# Substitutions in a minibinder against a Cache domain-containing protein

The target was a Cache domain-containing protein: MADLVQPRLLDYILQDMSARFDHALLNIGGELIHYPIHNTIFSSQSVRKYVYVTETQAVGKQILGSSLMDKDGNTLANQGLNVIKNDKGFLIGFEISVRLEATTNV

The starting design was a 72-residue minibinder: GQKIVIEPPKVNFYVQPKPKNPKLVDSPRFLENLAEFARKNPGPYGQISASDEEIDAFLDENEAILEAELAQ

Modelled complex:
């Protein structure tokens, strides 16, 4: 009596979603700046994408938002921010999660 | 029955670290510990709600872990 959804399908969904996120656009001082994905960390039901702005980049400027983009330039996710970049690094983590949920109908 | 639920991607956290070892931000172990640290210290727009002293202590602890891993 196996369920219809196997754990491998969830793994494939996560991998396919992760592959869609090609880069980020950071709104720095009102200008959209391209940042590559610094690292990707998979766990059992989630994946995290990291973006890193170095110690020397954007110092003193306001970071107003971030967007995850696909390779064709489509916005897949975005969120407002309101932080002043100092002379330290700036590291952002994004999380995507999947899970199975049992239903009581059908 | 079953359904697959996909949680919307969102900014979970951000931090402004100044690690002594610049390789720290490349470490998968550090990045996982950072995600846990952020979950324990939530703030607006995903900003980690910890003092500079708490962030520096967290960075120091993880630099020690990284050094121990590299020594093995």
């Amino acid at each position: 009596m196996a369920d219809l959804v196997q754990p491998r399908l969830l793994d494939y969904i996560l991998q396919d979603m992760s592959a869609r996120f090609d880069h980020a656009l950071l709104n720095i001082g009102g200008e959209l700046i391209h940042y590559p994905i610094h690292n990707t960390i998979f766990s059992s039901q989630s994946v995290r994408k990291y973006v890193y702005v170095t110690e020397t980049q954007a110092v003193g400027k306001q970071i107003l938002g971030s967007s995850l983009m696909d390779k064709d330039g489509n916005t897949l996710a975005n969120q407002g921010l309101n932080v002043i970049k100092n002379d330290k690094g700036f590291l952002i983590g994004f999380e995507i999660s999947v899970r199975l949920e049992a239903t009581t109908n059908v | 029955g079953q359904k697959i639920v996909i949680e919307p991607p969102k900014v979970n956290f951000y931090v402004q670290p100044k690690p002594k070892n610049p390789k720290l931000v490349d470490s998968p172990r550090f990045l996982e510990n950072l995600a846990e640290f952020a979950r324990k210290n939530p703030g607006p727009y995903g900003q980690i709600s910890a003092s500079d002293e708490e962030i520096d202590a967290f960075l120091d602890e993880n630099e020690a872990i990284l050094e121990a891993e590299l020594a093995q």

Every structure and binding outcome here was computed, and nothing was measured.

## The second strand and its neighbours

Following V15Q/P17L, the binder was predicted to bind the target far more strongly. Both positions lay in the binder's second strand and kept their backbone hydrogen bonds to target Leu91 and Gly89, respectively. Pro17 had rested against target Gly89, whereas Leu17 reached Leu91, plausibly a better hydrophobic partner. Binder Asn12 also gained a hydrogen bond to target Glu95. Neither substitution could be credited alone, and both were carried forward in the running best.

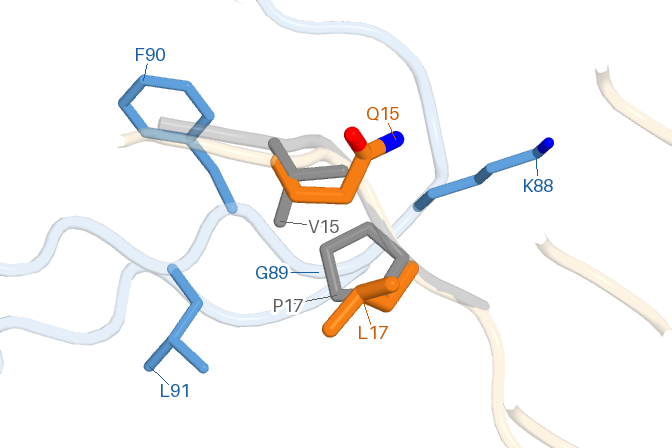
V15Q/P17L beside target Lys88, Gly89, Phe90 and Leu91, with old side chains gray, new ones orange and target residues blue. Only one of the repeated predictions is pictured each time, with dashes for its possible hydrogen bonds; the description keeps to bonds found in a majority of the models.

With K18W, the modelled complex showed severely impaired binding. Binder Lys18, in the loop after the second strand, had lain against target Glu55 and Lys88, while the tryptophan found no stable partner. A flexible, positively charged side chain probably suited this polar spot near Glu55 better than a bulky ring did.

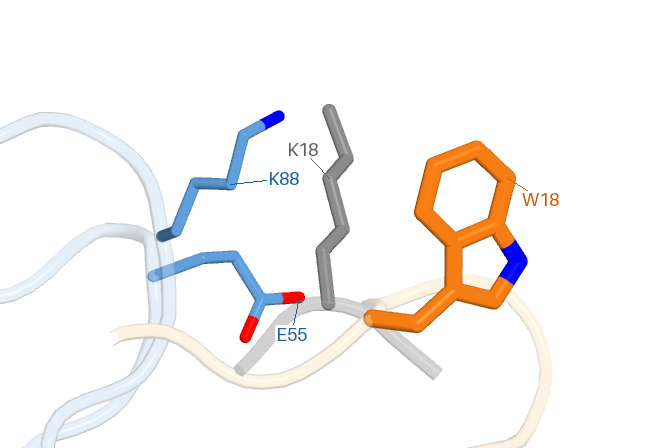
K18W with target Glu55 and Lys88.

Following Q2M/Q16S, predicted binding was greatly reduced. In the binder's first strand, Met2 traded a hydrogen bond to the target's Val5 backbone for contacts with Val5, Leu100 and Thr103. Binder Gln16 had hydrogen-bonded to the backbone of target Ile84 and Asn86 and leaned on Phe90, but the shorter serine only grazed Lys88 and Gly89. Losing that reach may have been costly, although this mutant did not separate the substitutions.

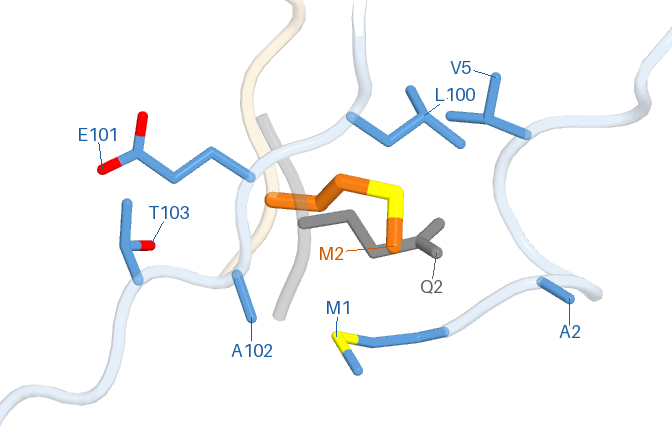
Q2M with target Val5, Leu100, Thr103 and nearby residues.

## The second helix and the surface around target Tyr50

Carrying L31K/A35T, the binder was predicted to be much weaker than the running best. Leu31, in its second helix, had sat against target Asn39, Ile41 and Tyr50. Lysine kept those neighbours and hydrogen-bonded to Asn39, but lost the backbone bond to Tyr50. Binder Thr35 stayed against target Arg48 and added its own bond to Tyr50. Placing a charge on a partly hydrophobic patch may have outweighed the new bonds.

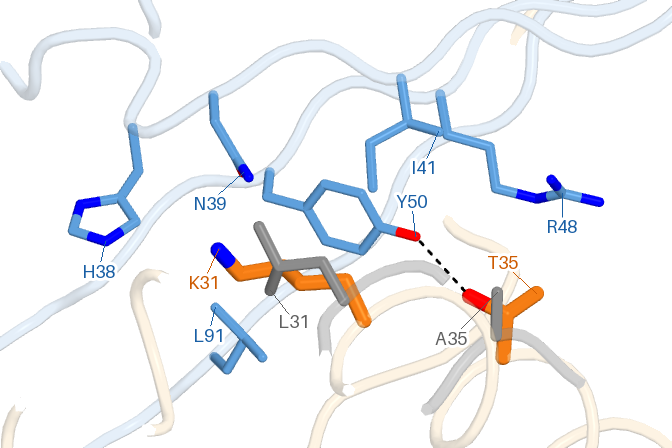
L31K/A35T with target Asn39, Ile41, Arg48 and Tyr50.

Computed affinity after F13Y/Q15I stayed near that of the running best, and the pair was not kept. Binder Tyr13 remained against target Tyr50 and Gly93, gaining a hydrogen bond to Tyr50 but losing touch with Arg48. Binder Ile15 made the same backbone bond to target Leu91 as valine and glutamine had, suggesting that this side chain mattered little in that arrangement.

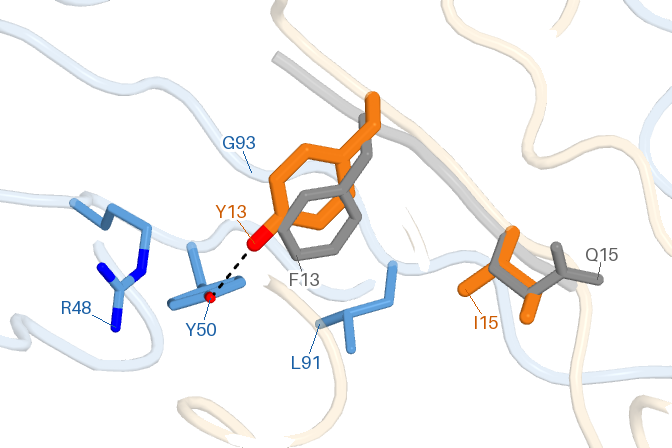
F13Y/Q15I with target Arg48, Tyr50, Leu91 and Gly93.

## Both strands and the loops

With Q2F/N12F/Y14A, binding was expected to be comparable, so the running best stood. Binder Phe2 exchanged a hydrogen bond for contact with target Met1 and Leu100. Binder Phe12 gave up the bond to target Glu95 but spread over Arg48, Tyr50 and Phe94. Binder Tyr14 had covered target Leu81, Val83, Phe90 and Ile92, of which alanine retained only Phe90. The gains and losses may have cancelled.

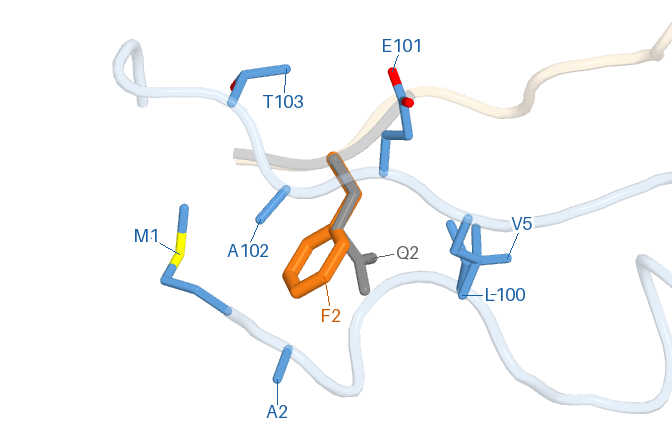
Q2F with target Met1, Val5, Leu100 and nearby residues.

Following V5I/N12S/Y14I, the binder was predicted to bind more strongly, and this mutant became the running best. Binder Ile5 kept its backbone bond to target Arg99 but left Glu101, and binder Ser12 kept its bond to target Gly93 but left Glu95. Binder Ile14 abandoned the tyrosine's hydrophobic patch and paired with the backbone of target Leu91.

Binder Phe13 now occupied that patch, against target Leu81, Val83 and Phe90, while binder Gln15 took over from Gln16 in bonding to target Ile84. This part of the strand seemed to have slipped register by one residue. The rearrangement may explain the gain, but it could not be assigned to any single substitution.

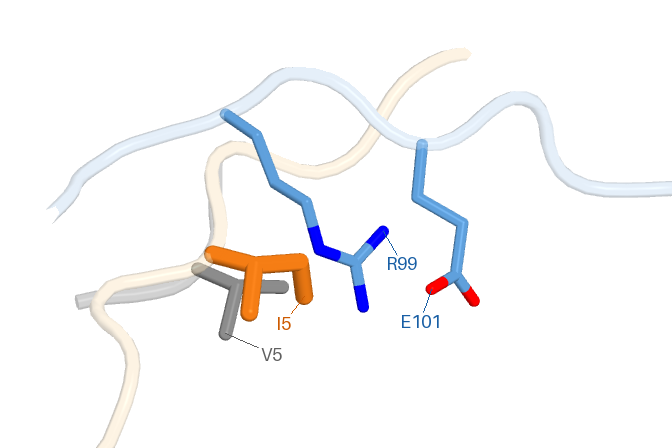
V5I with target Arg99 and Glu101.

After E7K, the modelled complex showed greatly impaired binding. Binder Glu7, in the loop between the strands, had formed a salt bridge with target Arg99. Lysine preserved the backbone bond to target Ser97 but put a positive charge beside the arginine, probably turning attraction into repulsion. Binder Phe13 also lost its hold on target Leu81, Val83 and Phe90.

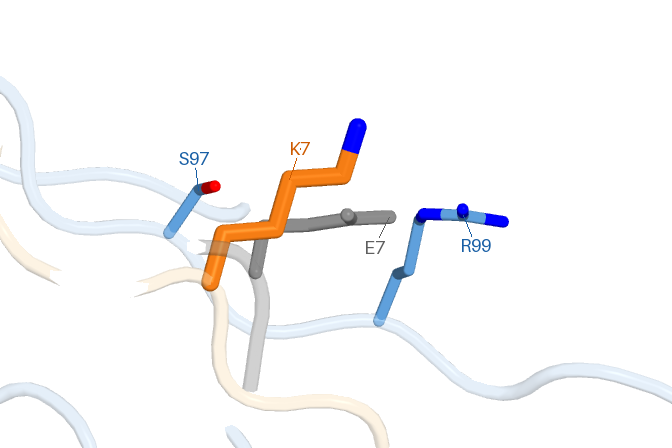
E7K with target Ser97 and Arg99.

Following S49G, predicted binding was reduced. Neither residue at this binder loop position made lasting contact with the target, so direct contacts did not explain the result. Glycine may have loosened the fold, since binder Phe13 moved off its hydrophobic patch toward target Tyr50.

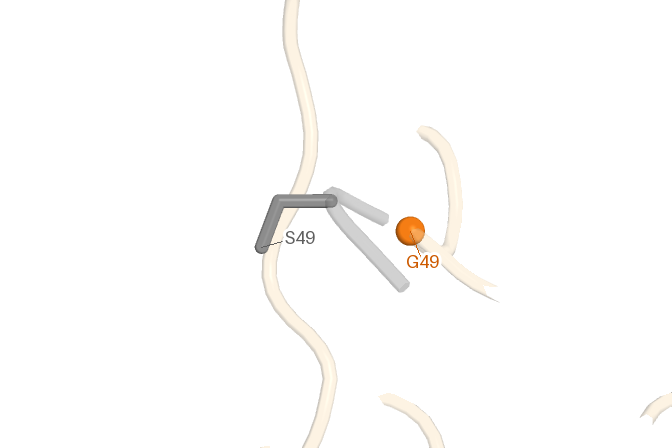
S49G, with no target residue close enough to be drawn.

## The strand end beside target Gly89

Carrying V11L/Q15Y/Q16L, the binder was computed to bind far worse than the running best. Binder Leu11 kept valine's contacts with target Gln79, Ile92 and Phe94 and added Leu81. Binder Tyr15 gained contact with target Val83 but lost the hydrogen bond to the Ile84 backbone. Binder Leu16 took over target Tyr52 and Gly89 from its neighbour Leu17. The added bulk apparently displaced useful interactions, though the individual contributions remained unknown.

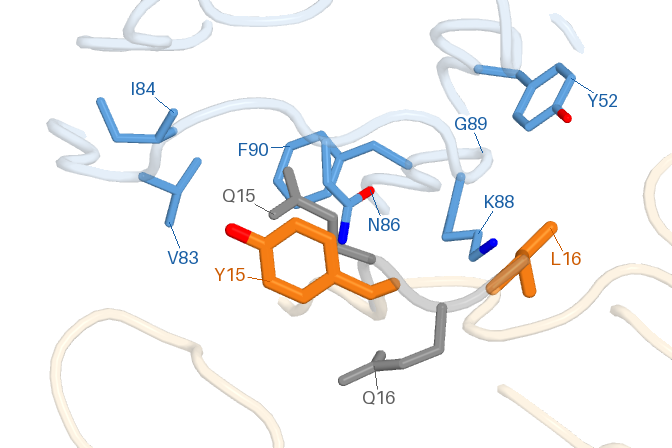
Q15Y/Q16L with target Tyr52, Val83, Ile84, Asn86, Gly89 and Phe90.

Predicted affinity increased with Q16G, which was carried into the running best. Since the apparent register shift, binder Gln16 had merely brushed target Lys88 and Gly89, whereas glycine formed a backbone hydrogen bond with Gly89. Binder Gln15 gained a bond to the target's Asn86 backbone, and binder Lys18 met target Glu55. Replacing an idle side chain with flexible glycine probably let the strand end settle closer.

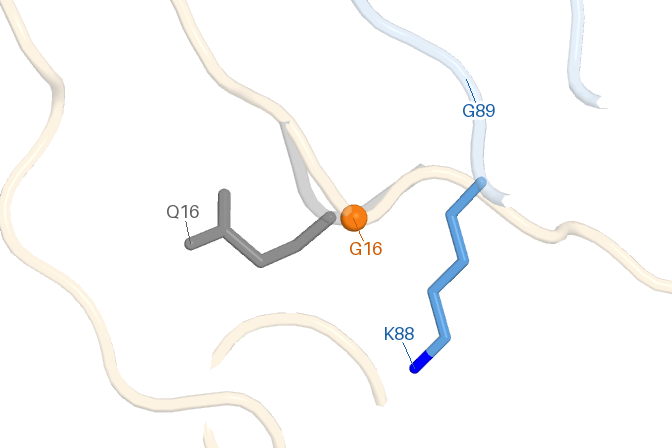
Q16G with target Lys88 and Gly89.

## Along the target's strands

With K10Y/L31W, binding was expected to be far poorer. Binder Tyr10, opening the second strand, kept lysine's backbone bond to target Glu95. Binder Trp31 extended leucine's contacts to target His38 and Leu91 but lost a backbone bond to Arg48, and binder Asp26 lost its bonds to target His38 and Asn39. The large ring may have crowded this site, but this mutant alone could not apportion the loss.

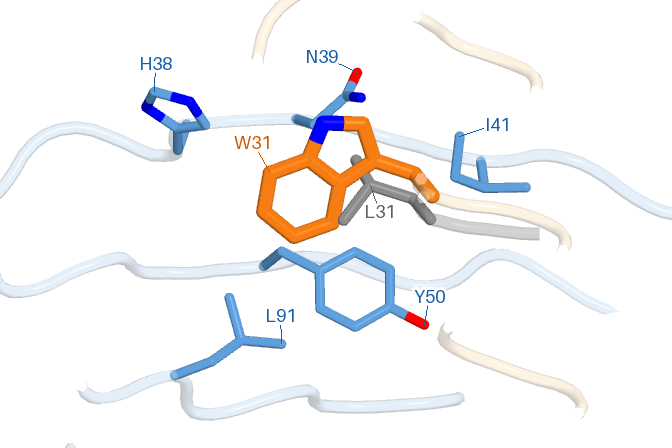
L31W with target His38, Asn39, Ile41, Tyr50 and Leu91.

Following the reversion I5V, the binder was predicted to bind about as strongly as before. Valine held the same backbone bond and side-chain contact with target Arg99 and regained Glu101. Either β-branched residue seemed to suit this strand position, and Ile5 was retained.

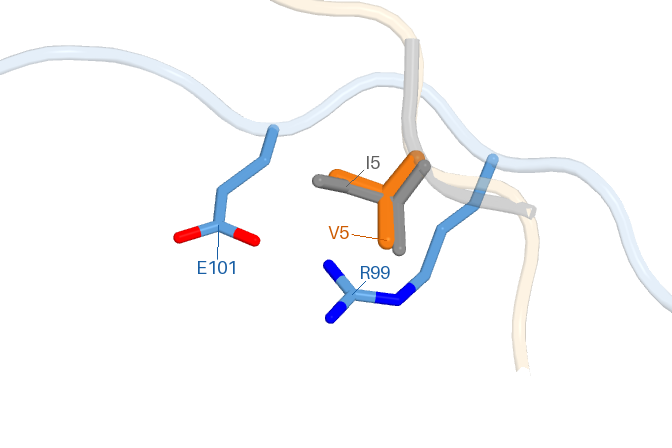
I5V with target Arg99 and Glu101.

With F13Y alone, the modelled complex showed essentially unchanged binding. Tyrosine covered target Leu81, Val83, Phe90 and Ile92 just as phenylalanine had. The ring presumably did the work, with nothing evident for the hydroxyl to add, and the binder kept Phe13.

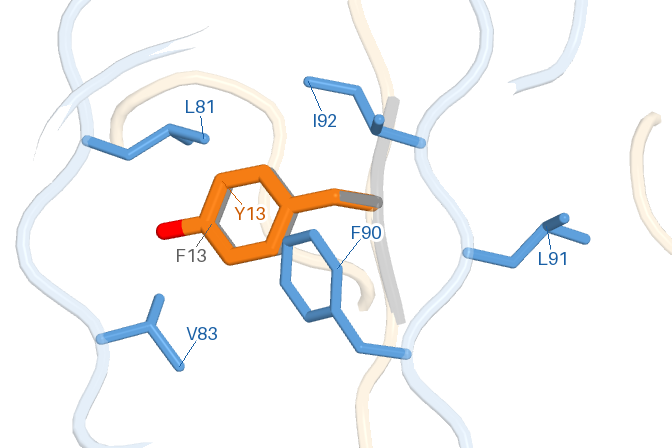
F13Y with target Leu81, Val83, Phe90 and Ile92.

## From the binder's N-terminus into the second strand

Following Q2E, predicted binding was effectively unaltered. Glutamate preserved the hydrogen bond to the target's Val5 backbone, lost the one to Leu4 and touched Ala2. It also sat near the like charge of target Asp3, apparently at little net cost. The substitution was not kept.

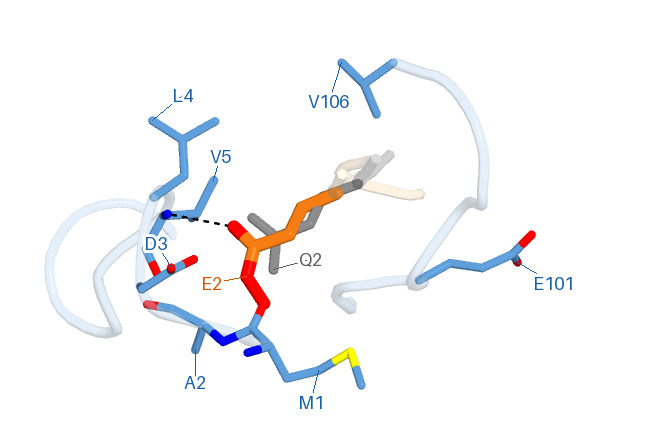
Q2E with target Ala2, Asp3, Leu4 and Val5.

Carrying Q2F, the binder was predicted to be about level with the running best. The ring replaced glutamine's hydrogen bonds with nonpolar contact across target Leu4, Val5 and Leu100. Position 2 seemed to accept either kind of interaction, and Gln2 stayed.

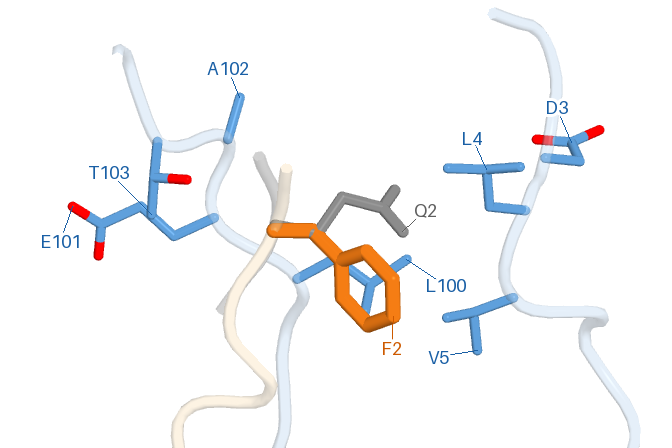
Q2F with target Leu4, Val5, Leu100 and nearby residues.

Computed affinity fell sharply after I4K/Q15K/L31A. Binder Ile4 had nestled among target Val5, Leu10 and Ile13, and lysine left that hydrophobic cluster for Leu100. Binder Lys15 touched target Phe90 but lost the bonds to the Ile84 and Asn86 backbone. Binder Ala31 still met target Ile41 and Tyr50 but no longer reached Asn39. Any of these changes could have contributed.

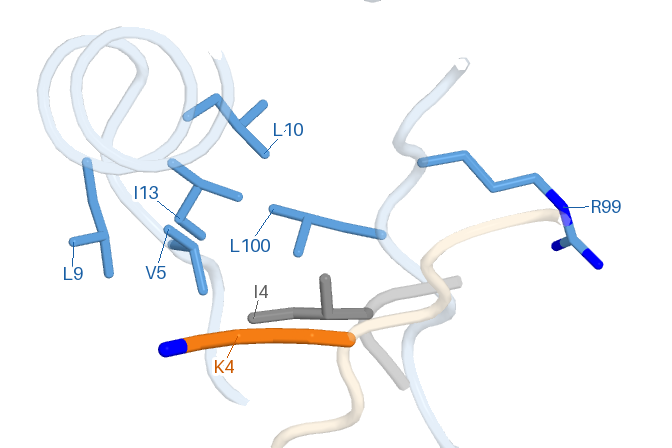
I4K with target Val5, Leu10, Ile13 and Leu100.

With Q2Y/I5D/K18E, binding was expected to be much poorer. Binder Tyr2 swapped hydrogen bonds for packing, much as phenylalanine had. Binder Asp5 formed a salt bridge with target Arg99 but lay near the negative Glu101, while binder Glu18 bridged to target Lys88 and lost contact with Glu55. Both acids had entered sites of mixed charge, where repulsion may have outweighed the new bridges.

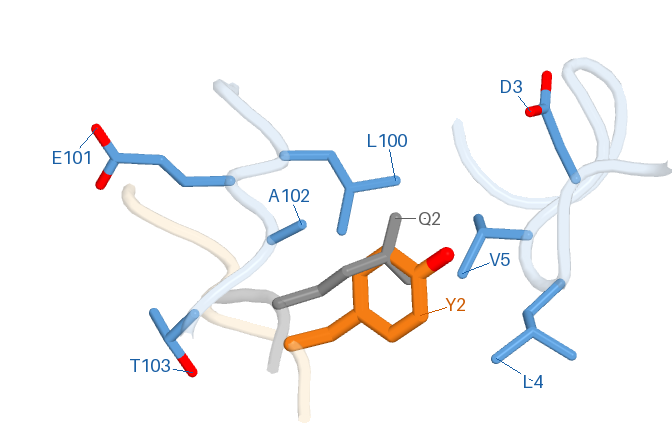
Q2Y with target Leu4, Val5, Leu100 and Ala102.

Following K10Y alone, the binder was predicted to bind more weakly. The backbone bond to target Glu95 was unchanged, so the contacts offered no explanation, although lysine may have supplied some longer-range attraction. The loss was smaller than with K10Y/L31W, suggesting that Trp31 had carried a cost of its own.

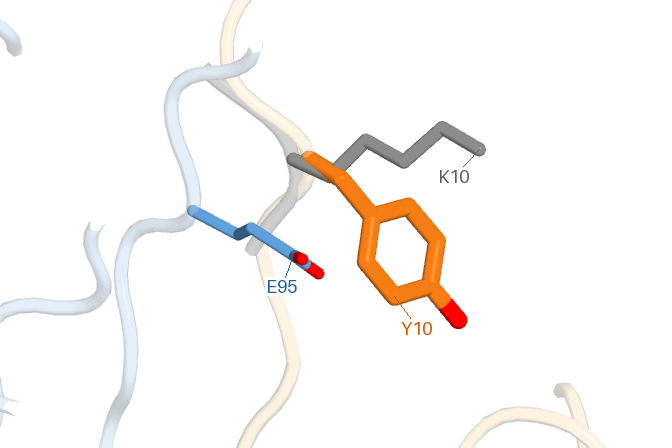
K10Y with target Glu95.

## The interface as a whole

The overall best design carried V5I/N12S/Y14I/V15Q/Q16G/P17L and was predicted to bind far better than the start, with a confidently modelled interface.

Its sequence was: GQKIIIEPPKVSFIQGLKPKNPKLVDSPRFLENLAEFARKNPGPYGQISASDEEIDAFLDENEAILEAELAQ

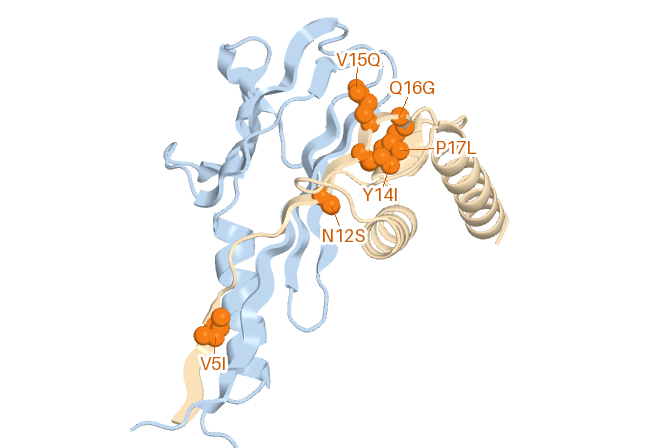
The final complex, with the target pale blue, the binder pale orange and side chains that differ from the start as orange spheres.

The predictions favored a binder whose strands paired, backbone to backbone, with the target from Thr103 back to Gly89. Along that frame, they favored hydrophobic side chains at binder position 4 (against target Val5, Leu10 and Ile13), position 6 (Met17), position 11 (Ile92 and Phe94) and position 17 (Leu91). An aromatic ring at binder position 13 suited target Leu81, Val83, Phe90 and Ile92, and leucine at position 31 suited target Ile41 and Tyr50. Much of this rested on contacts or combined substitutions.

Single substitutions supported glutamate at binder position 7, opposite target Arg99, along with lysine at 10 and 18 and serine over glycine at 49. Glycine was favored at 16 once binder Gln15 had taken over the bond to the target's Ile84 backbone. Binder position 2 was tolerant, and position 5 accepted valine or isoleucine.

The predictions argued against a positive charge at binder position 7, tyrosine at 10 and tryptophan at 18. Less directly, they disfavored lysine at 4, acids at 5 and 18, replacing the glutamine that reached target Ile84, and a charged, much larger or much smaller residue at 31.